# Side-chain requirements of a nanobody against a DUF2971 domain-containing protein

A surface that mixes charged and nonpolar groups poses a double problem: a binder must cover the nonpolar side chains while compensating any charges it deprives of water. The site considered here, on a bacterial DUF2971 domain-containing protein, is such a surface, built from helices, strands and loops.

Target sequence: MRLYHFTSQKYGLLALKQRRLKIARINELNDPFEFLGWNLRDKRVRAFMRNWKNERDREFGIVCFSRKWSHPMLWGHYAEKHHGMAIGFDVPDGNDTYHPVKYRRARLPAPSDREIISADVDDLLLTKFTAWRYESEYRCFSRLADSIHEGNLYFEAFTDELKPVEVIVGDRSTITRADLAEALGDALTHVTSYKARPAFGSFNVVRNKNDTLWR

Starting nanobody (VHH) sequence: EVKLVESGGGLVQPGGSLRLSCAASGFTVGSFSMAWYRQTPGKQRDLVADIKRNGSTDYGDSVKGRFTISRDNTKNTVYLQMNSLKPEDTAVYYCTARGLAPPRILLDVESWGQGTQVTVSS

All structures and shifts in binding are computed predictions, unconfirmed by measurement. Each step changes the template, meaning the best design so far, and is judged against it. Residues are numbered sequentially along each chain, without an antibody numbering scheme.

## Step 1. Gly30Glu/Ser31Gly

Gly30Glu/Ser31Gly adds a carboxylate to the binder's CDR1 loop and moves its glycine along by one position. The starting design cannot be placed reliably on the target, so the original contacts are unknown. The predicted outcome is a loss of binding. The variant's placement is equally uncertain, leaving no structural explanation, and the template is kept.

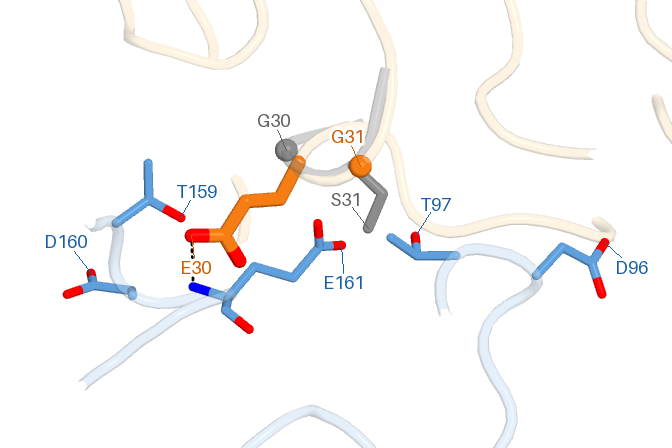
Gly30Glu/Ser31Gly is shown with old side chains in gray, new ones in orange, and target residues, including Asp96, Thr97 and Glu161, in blue. The close-ups each come from a single predicted structure, whose polar contacts are dashed; the discussion ignores those that don't recur across predictions.

## Step 2. Arg104Ser/Ile105Leu

Arg104Ser/Ile105Leu removes a positive charge from the binder's CDR3 and alters the branching of its neighbour, at positions with no established partners. Versus the template, the variant is predicted to bind worse. It too lacks a dependable pose, and the effects of the two changes cannot be separated.

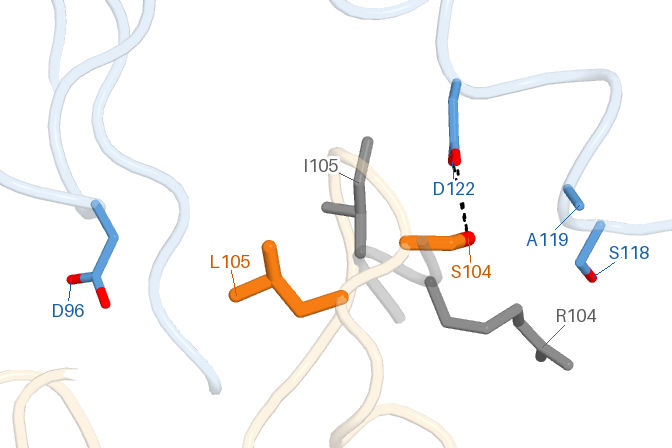
Arg104Ser/Ile105Leu is shown near target Asp96, Ser118, Ala119 and Asp122, with the old binder laid onto the new pose.

## Step 3. Ser31Arg/Gly99Tyr

Ser31Arg/Gly99Tyr enlarges two small binder residues, in CDR1 and CDR3, whose contacts are undefined. The binder bearing both changes is expected to engage the target less tightly than the template does. Added bulk or lost glycine flexibility could matter, but the modelled complex is too uncertain to say.

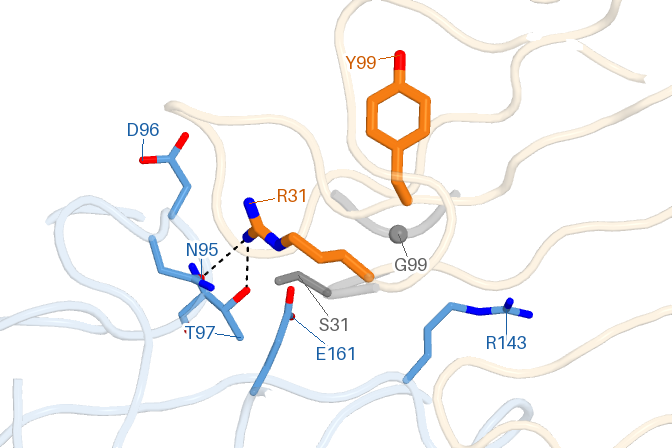
Ser31Arg/Gly99Tyr appears with target Asn95, Asp96, Thr97, Arg143 and Glu161.

## Step 4. Arg98Trp

Arg98Trp exchanges a flexible cation in CDR3, with no assignable contacts, for a large aromatic ring. Relative to the template, predicted binding deteriorates. The loss belongs to this single change, although without a credible pose for either design its cause remains open.

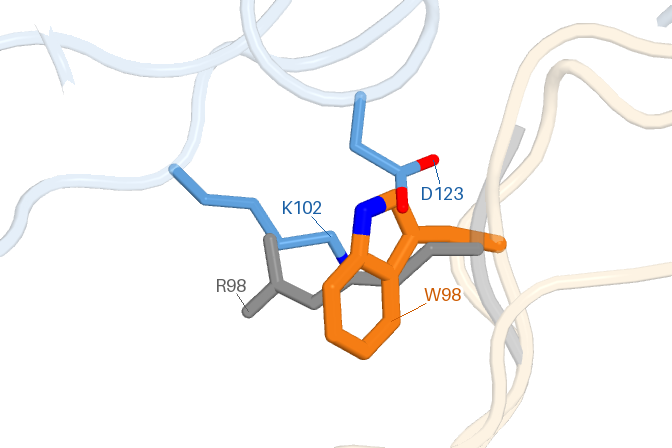
Arg98Trp is shown near target Lys102 and Asp123, with the old binder superposed on the new pose.

## Step 5. Ser31Tyr

Ser31Tyr keeps a hydroxyl in CDR1 but mounts it on an aromatic ring, replacing a serine whose partners are undetermined. In this variant, the binder's computed hold on the target is weaker. No trustworthy contacts emerge to explain this, and the starting design remains the template.

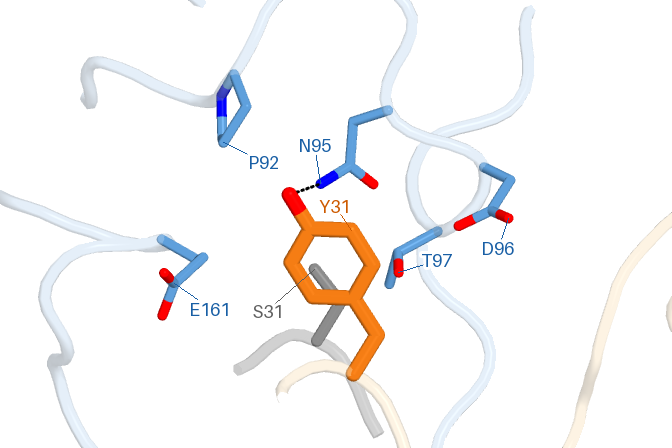
Ser31Tyr appears with target Pro92, Asn95, Asp96, Thr97 and Glu161.

## Step 6. Thr28Arg

Thr28Arg replaces a short polar CDR1 residue, again without defined contacts, with a long, positively charged one. The predicted outcome is a gain in binding, and the complex now has a well-defined pose.

Binder Arg28 forms a salt bridge with target Glu161, rests against Pro92 and makes a backbone hydrogen bond to Asp96. Its reach and charge probably suit these acidic target loops in a way that threonine cannot. Thr28Arg is carried forward in the template.

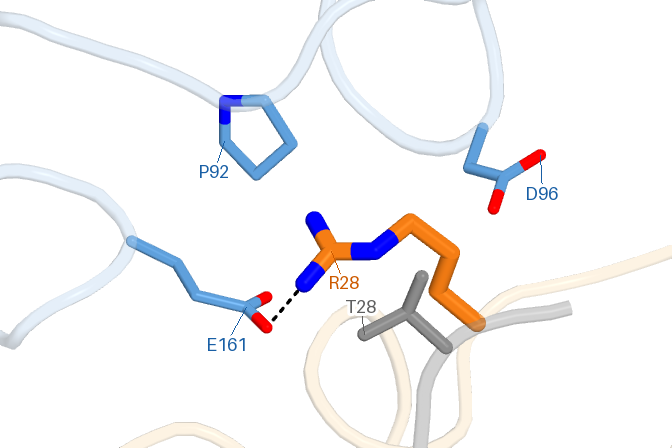
Thr28Arg is shown with target Pro92, Asp96 and Glu161.

## Step 7. Ser31Ala

Ser31Ala removes the hydroxyl from a binder serine that now hydrogen-bonds to target Thr97. Versus the template, the variant is predicted to bind about equally well.

The alanine only grazes target Asp96, Thr97 and Glu161, while binder Leu100 loses its packing against target Phe60 and Ser142. The serine's hydrogen bond therefore seems dispensable, perhaps because water can satisfy the same groups. The template retains Ser31.

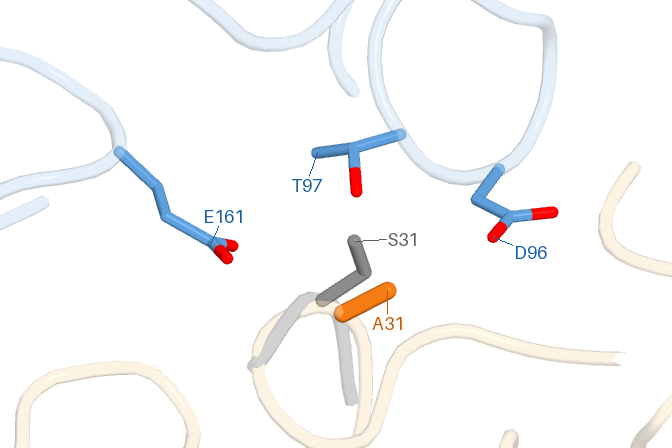
Ser31Ala is shown with target Asp96, Thr97 and Glu161.

## Step 8. Pro103Leu

Pro103Leu replaces a CDR3 proline that lies against the target's helical residues Asp122 and Leu125. The binder bearing leucine is modelled as engaging the target about as tightly as the template does.

The leucine contacts target Asp122 and Phe141 and makes a backbone hydrogen bond to Asp122. One set of interactions appears to be traded for another of similar worth, and the change is not adopted.

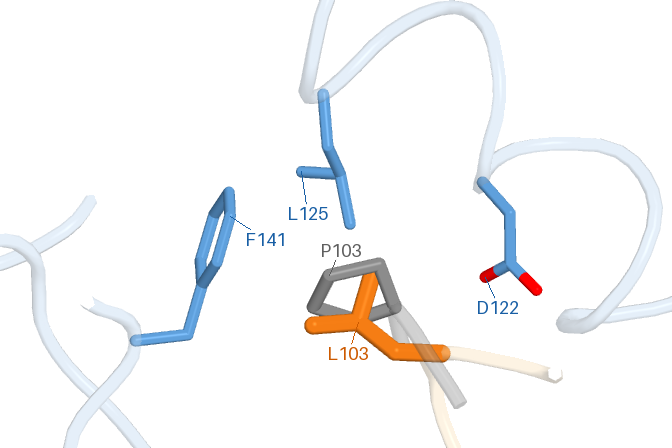
Pro103Leu appears with target Asp122, Leu125 and Phe141.

## Step 9. Arg53His/Pro103Gly

Arg53His/Pro103Gly alters two binder loops. In CDR2, Arg53 hydrogen-bonds to target Ser142 and forms a salt bridge with Glu156; in CDR3, Pro103 rests on target Asp122 and Leu125. Relative to the template, predicted binding improves, and both changes are carried forward.

Binder His53 packs against target Asp146 and Glu156, hydrogen-bonding to the latter, whereas Gly103 scarcely reaches target Asp96 and Asp122. The nanobody also shifts, so that its Arg28, Arg98 and Arg104 gain packing against target Glu161, Arg143 and Ala119, respectively. It gives up the Arg28 backbone hydrogen bond to target Asp96, the Ser31 bond to target Thr97 and the Leu100 contact with target Ser142. A more compact residue in CDR2 and a more flexible CDR3 may allow better seating, but neither change can be credited alone.

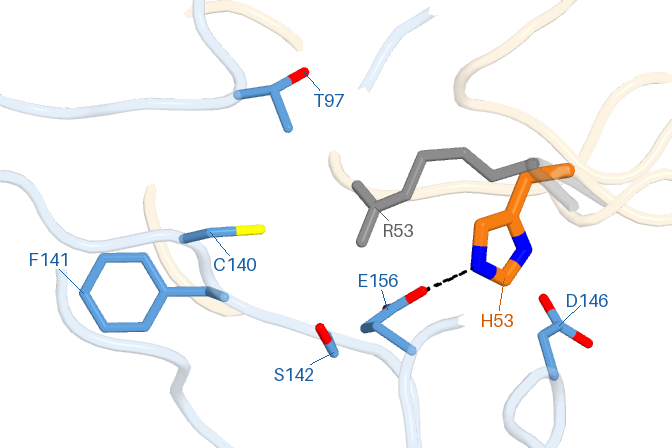
Arg53His is shown with target residues including Ser142, Asp146 and Glu156.

## Step 10. Gly103Asn

Gly103Asn adds a polar side chain where the binder's glycine merely brushes target Asp96 and Asp122. In this variant, the predicted hold on the target is essentially unchanged.

The asparagine makes only marginal contact with target Asp96. Together with the leucine variant, this suggests that side-chain identity matters little here. Gly103 stays in the template.

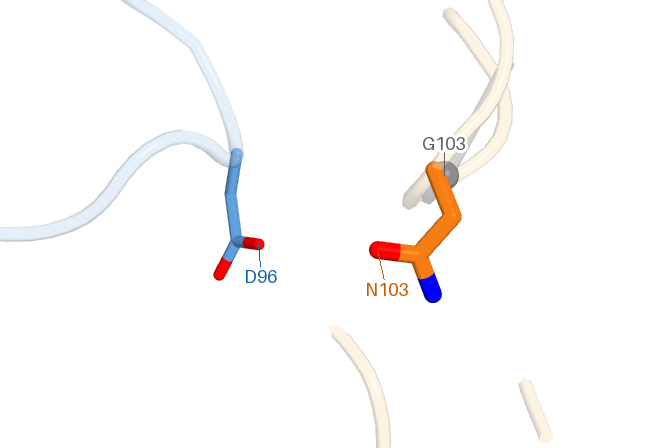
Gly103Asn is shown beside target Asp96.

## Step 11. Arg28Asn/Arg98Tyr

Arg28Asn/Arg98Tyr removes two positive charges. Binder Arg28 packs against target Pro92, Asn95 and Glu161, with a hydrogen bond to Thr97 and a salt bridge to Glu161. Binder Arg98 lies against target Arg143 despite their like charges. The predicted outcome is a large loss of binding.

The variant can no longer be positioned with confidence and is discarded. Losing the Arg28 network is a plausible cause, since a defined pose first appears with that residue, but the tyrosine may also contribute.

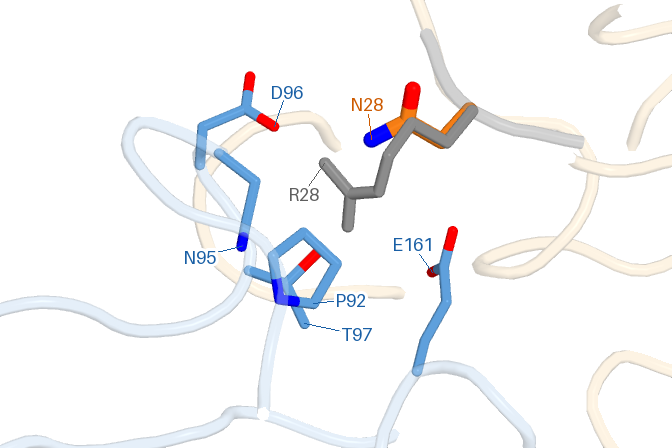
Arg28Asn is shown with target Pro92, Asn95, Asp96, Thr97 and Glu161, the variant being laid onto the earlier design's pose.

## Step 12. Ile105Pro

Ile105Pro places a ring-constrained residue in CDR3, where isoleucine contacts target His99, Asp122, Leu125, Leu126 and Phe141. Versus the template, the variant is predicted to bind better.

The proline keeps all these partners except His99. Nearby, binder Pro102 now packs against target Asp96, and binder Gly103 forms a hydrogen bond with the same residue, backbone to backbone. Proline probably favors a loop shape that permits these interactions while still covering the nonpolar patch. Ile105Pro joins the template.

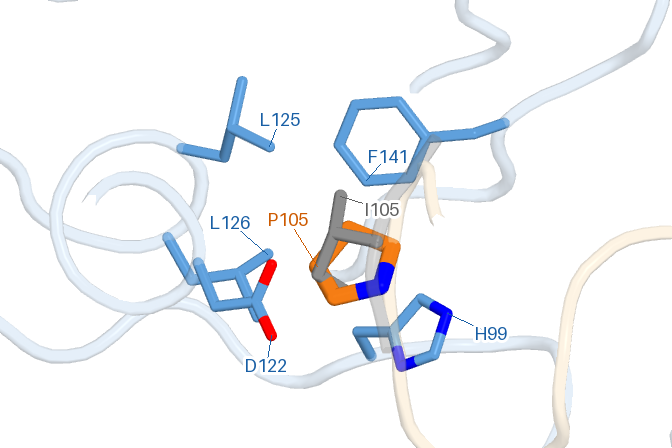
Ile105Pro appears with target His99, Asp122, Leu125, Leu126 and Phe141.

## Step 13. Arg28Asn

Arg28Asn is now made alone. In this template the arginine forms salt bridges with target Asp96 and Glu161, hydrogen-bonds to Thr97 and packs against Pro92 and Glu161. The binder bearing asparagine is predicted to engage the target far less tightly than the template does.

The asparagine maintains no persistent contact with the target. A short, neutral amide apparently lacks the reach and charge to bridge the two acidic loops, so Arg28 is retained.

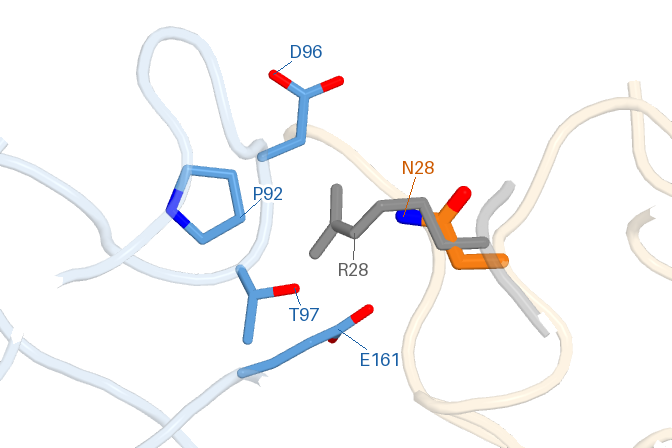
Arg28Asn is shown with target Pro92, Asp96, Thr97 and Glu161.

## Step 14. Gly30Ala

Gly30Ala adds a methyl group to a CDR1 residue in glancing contact with target Glu161. Relative to the template, predicted binding persists largely unchanged.

The alanine packs against that glutamate, but a small nonpolar contact with a charged residue presumably offers little. The template keeps Gly30.

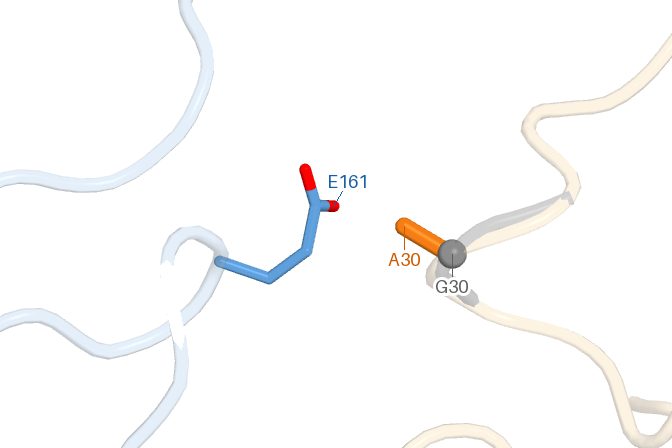
Gly30Ala is shown beside target Glu161.

## Step 15. Arg104Phe/Asp108Gln

Arg104Phe/Asp108Gln neutralizes two CDR3 residues. Binder Arg104 lies against target Ala119 and Asp122, forming a salt bridge with the latter, while binder Asp108 packs and pairs with target Arg143. In this variant, the computed hold on the target is much weaker.

The phenylalanine only skims target His99 and Asp122, and the glutamine contacts target Phe60 and hydrogen-bonds to Arg143. Binder Arg28 also loses its salt bridge to target Asp96, and binder Leu106 its contact with target Arg56. The neutral residues probably cannot replace the ion pairs, although each one's share is unknown. Neither change is kept.

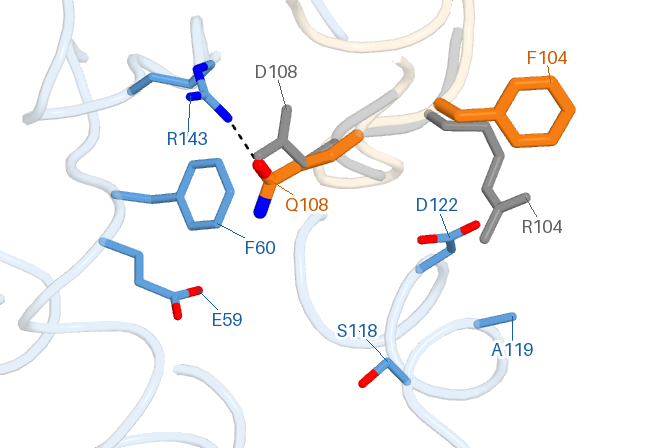
Arg104Phe/Asp108Gln appears with target residues including Phe60, Ala119, Asp122 and Arg143.

## Step 16. Arg98Gln/Arg104Asn

Arg98Gln/Arg104Asn substitutes amides for two binder arginines, the first adjoining target Arg143 and the second touching target Ala119 and paired with Asp122. The predicted outcome is a large loss of binding.

Binder Gln98 still packs against target Arg143, but Asn104 hardly reaches target Asp122. Binder Pro105 exchanges contact with target Asp122 for His99, Arg28 loses its packing against target Glu161, and Gly103 loses its backbone bond to target Asp96. Any relief of charge repulsion seems outweighed by the lost salt bridge and these wider disturbances, though the two changes are not separated. The template stands.

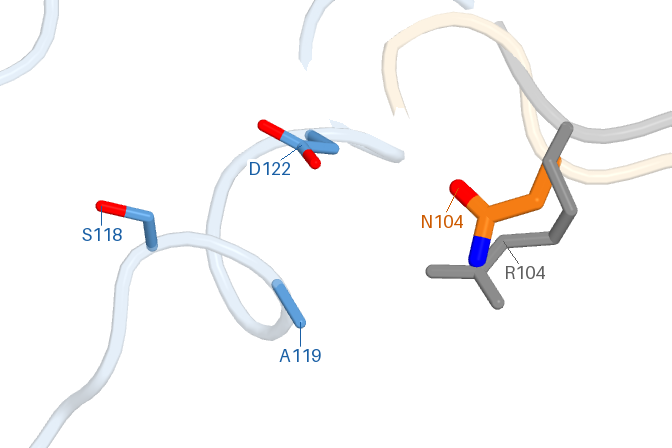
Arg104Asn is shown with target Ser118, Ala119 and Asp122.

## The best design and what the target favors

The highest-ranked variant carries Thr28Arg/Arg53His/Pro103Gly/Ile105Pro. It is predicted to bind far better than the starting design, through a confidently modelled interface.

Final sequence: EVKLVESGGGLVQPGGSLRLSCAASGFRVGSFSMAWYRQTPGKQRDLVADIKHNGSTDYGDSVKGRFTISRDNTKNTVYLQMNSLKPEDTAVYYCTARGLAPGRPLLDVESWGQGTQVTVSS

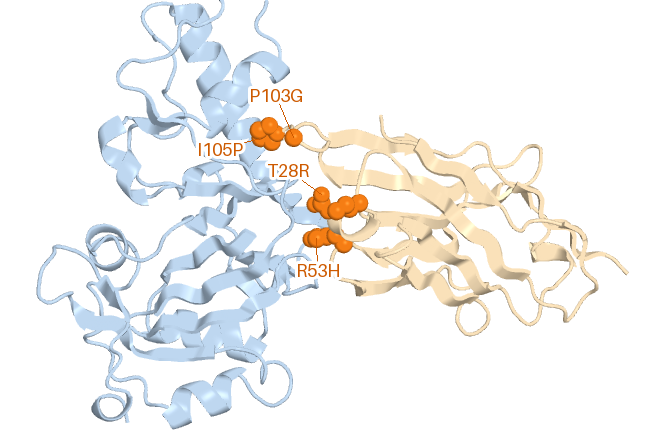
The whole final complex is shown with the target in pale blue, the binder in pale orange and side chains that differ from the start as orange spheres.

The predictions favor complementary charges around a nonpolar patch. The clearest preference is for a long cation, arginine, at binder position 28, reaching target Asp96 and Glu161. They also favor binder Arg104 opposite target Asp122 and binder Asp108 opposite target Arg143, although this evidence comes only from paired changes.

For the nonpolar patch, they prefer proline to isoleucine at binder position 105, against target Leu125, Leu126 and Phe141. Binder Leu100 and Leu106 both cover target Phe60 and Phe141, with Leu106 extending to target Trp52. Beside them, binder His53 hydrogen-bonds to target Glu156 and joins binder Ser33 and Lys52 around target Asp146. The two leucines, Ser33 and Lys52 are never varied, so their roles rest on modelled contacts alone.

Binder positions 30 and 31 appear to tolerate alanine, and position 103 accepts several side chains in the templates where they are tried. The predictions argue against shortening Arg28 or removing the CDR3 salt bridges and, on weaker evidence from uncertain poses, against bulky residues at position 31. They give no support to replacing binder Arg98, despite its like-charged neighbour on the target.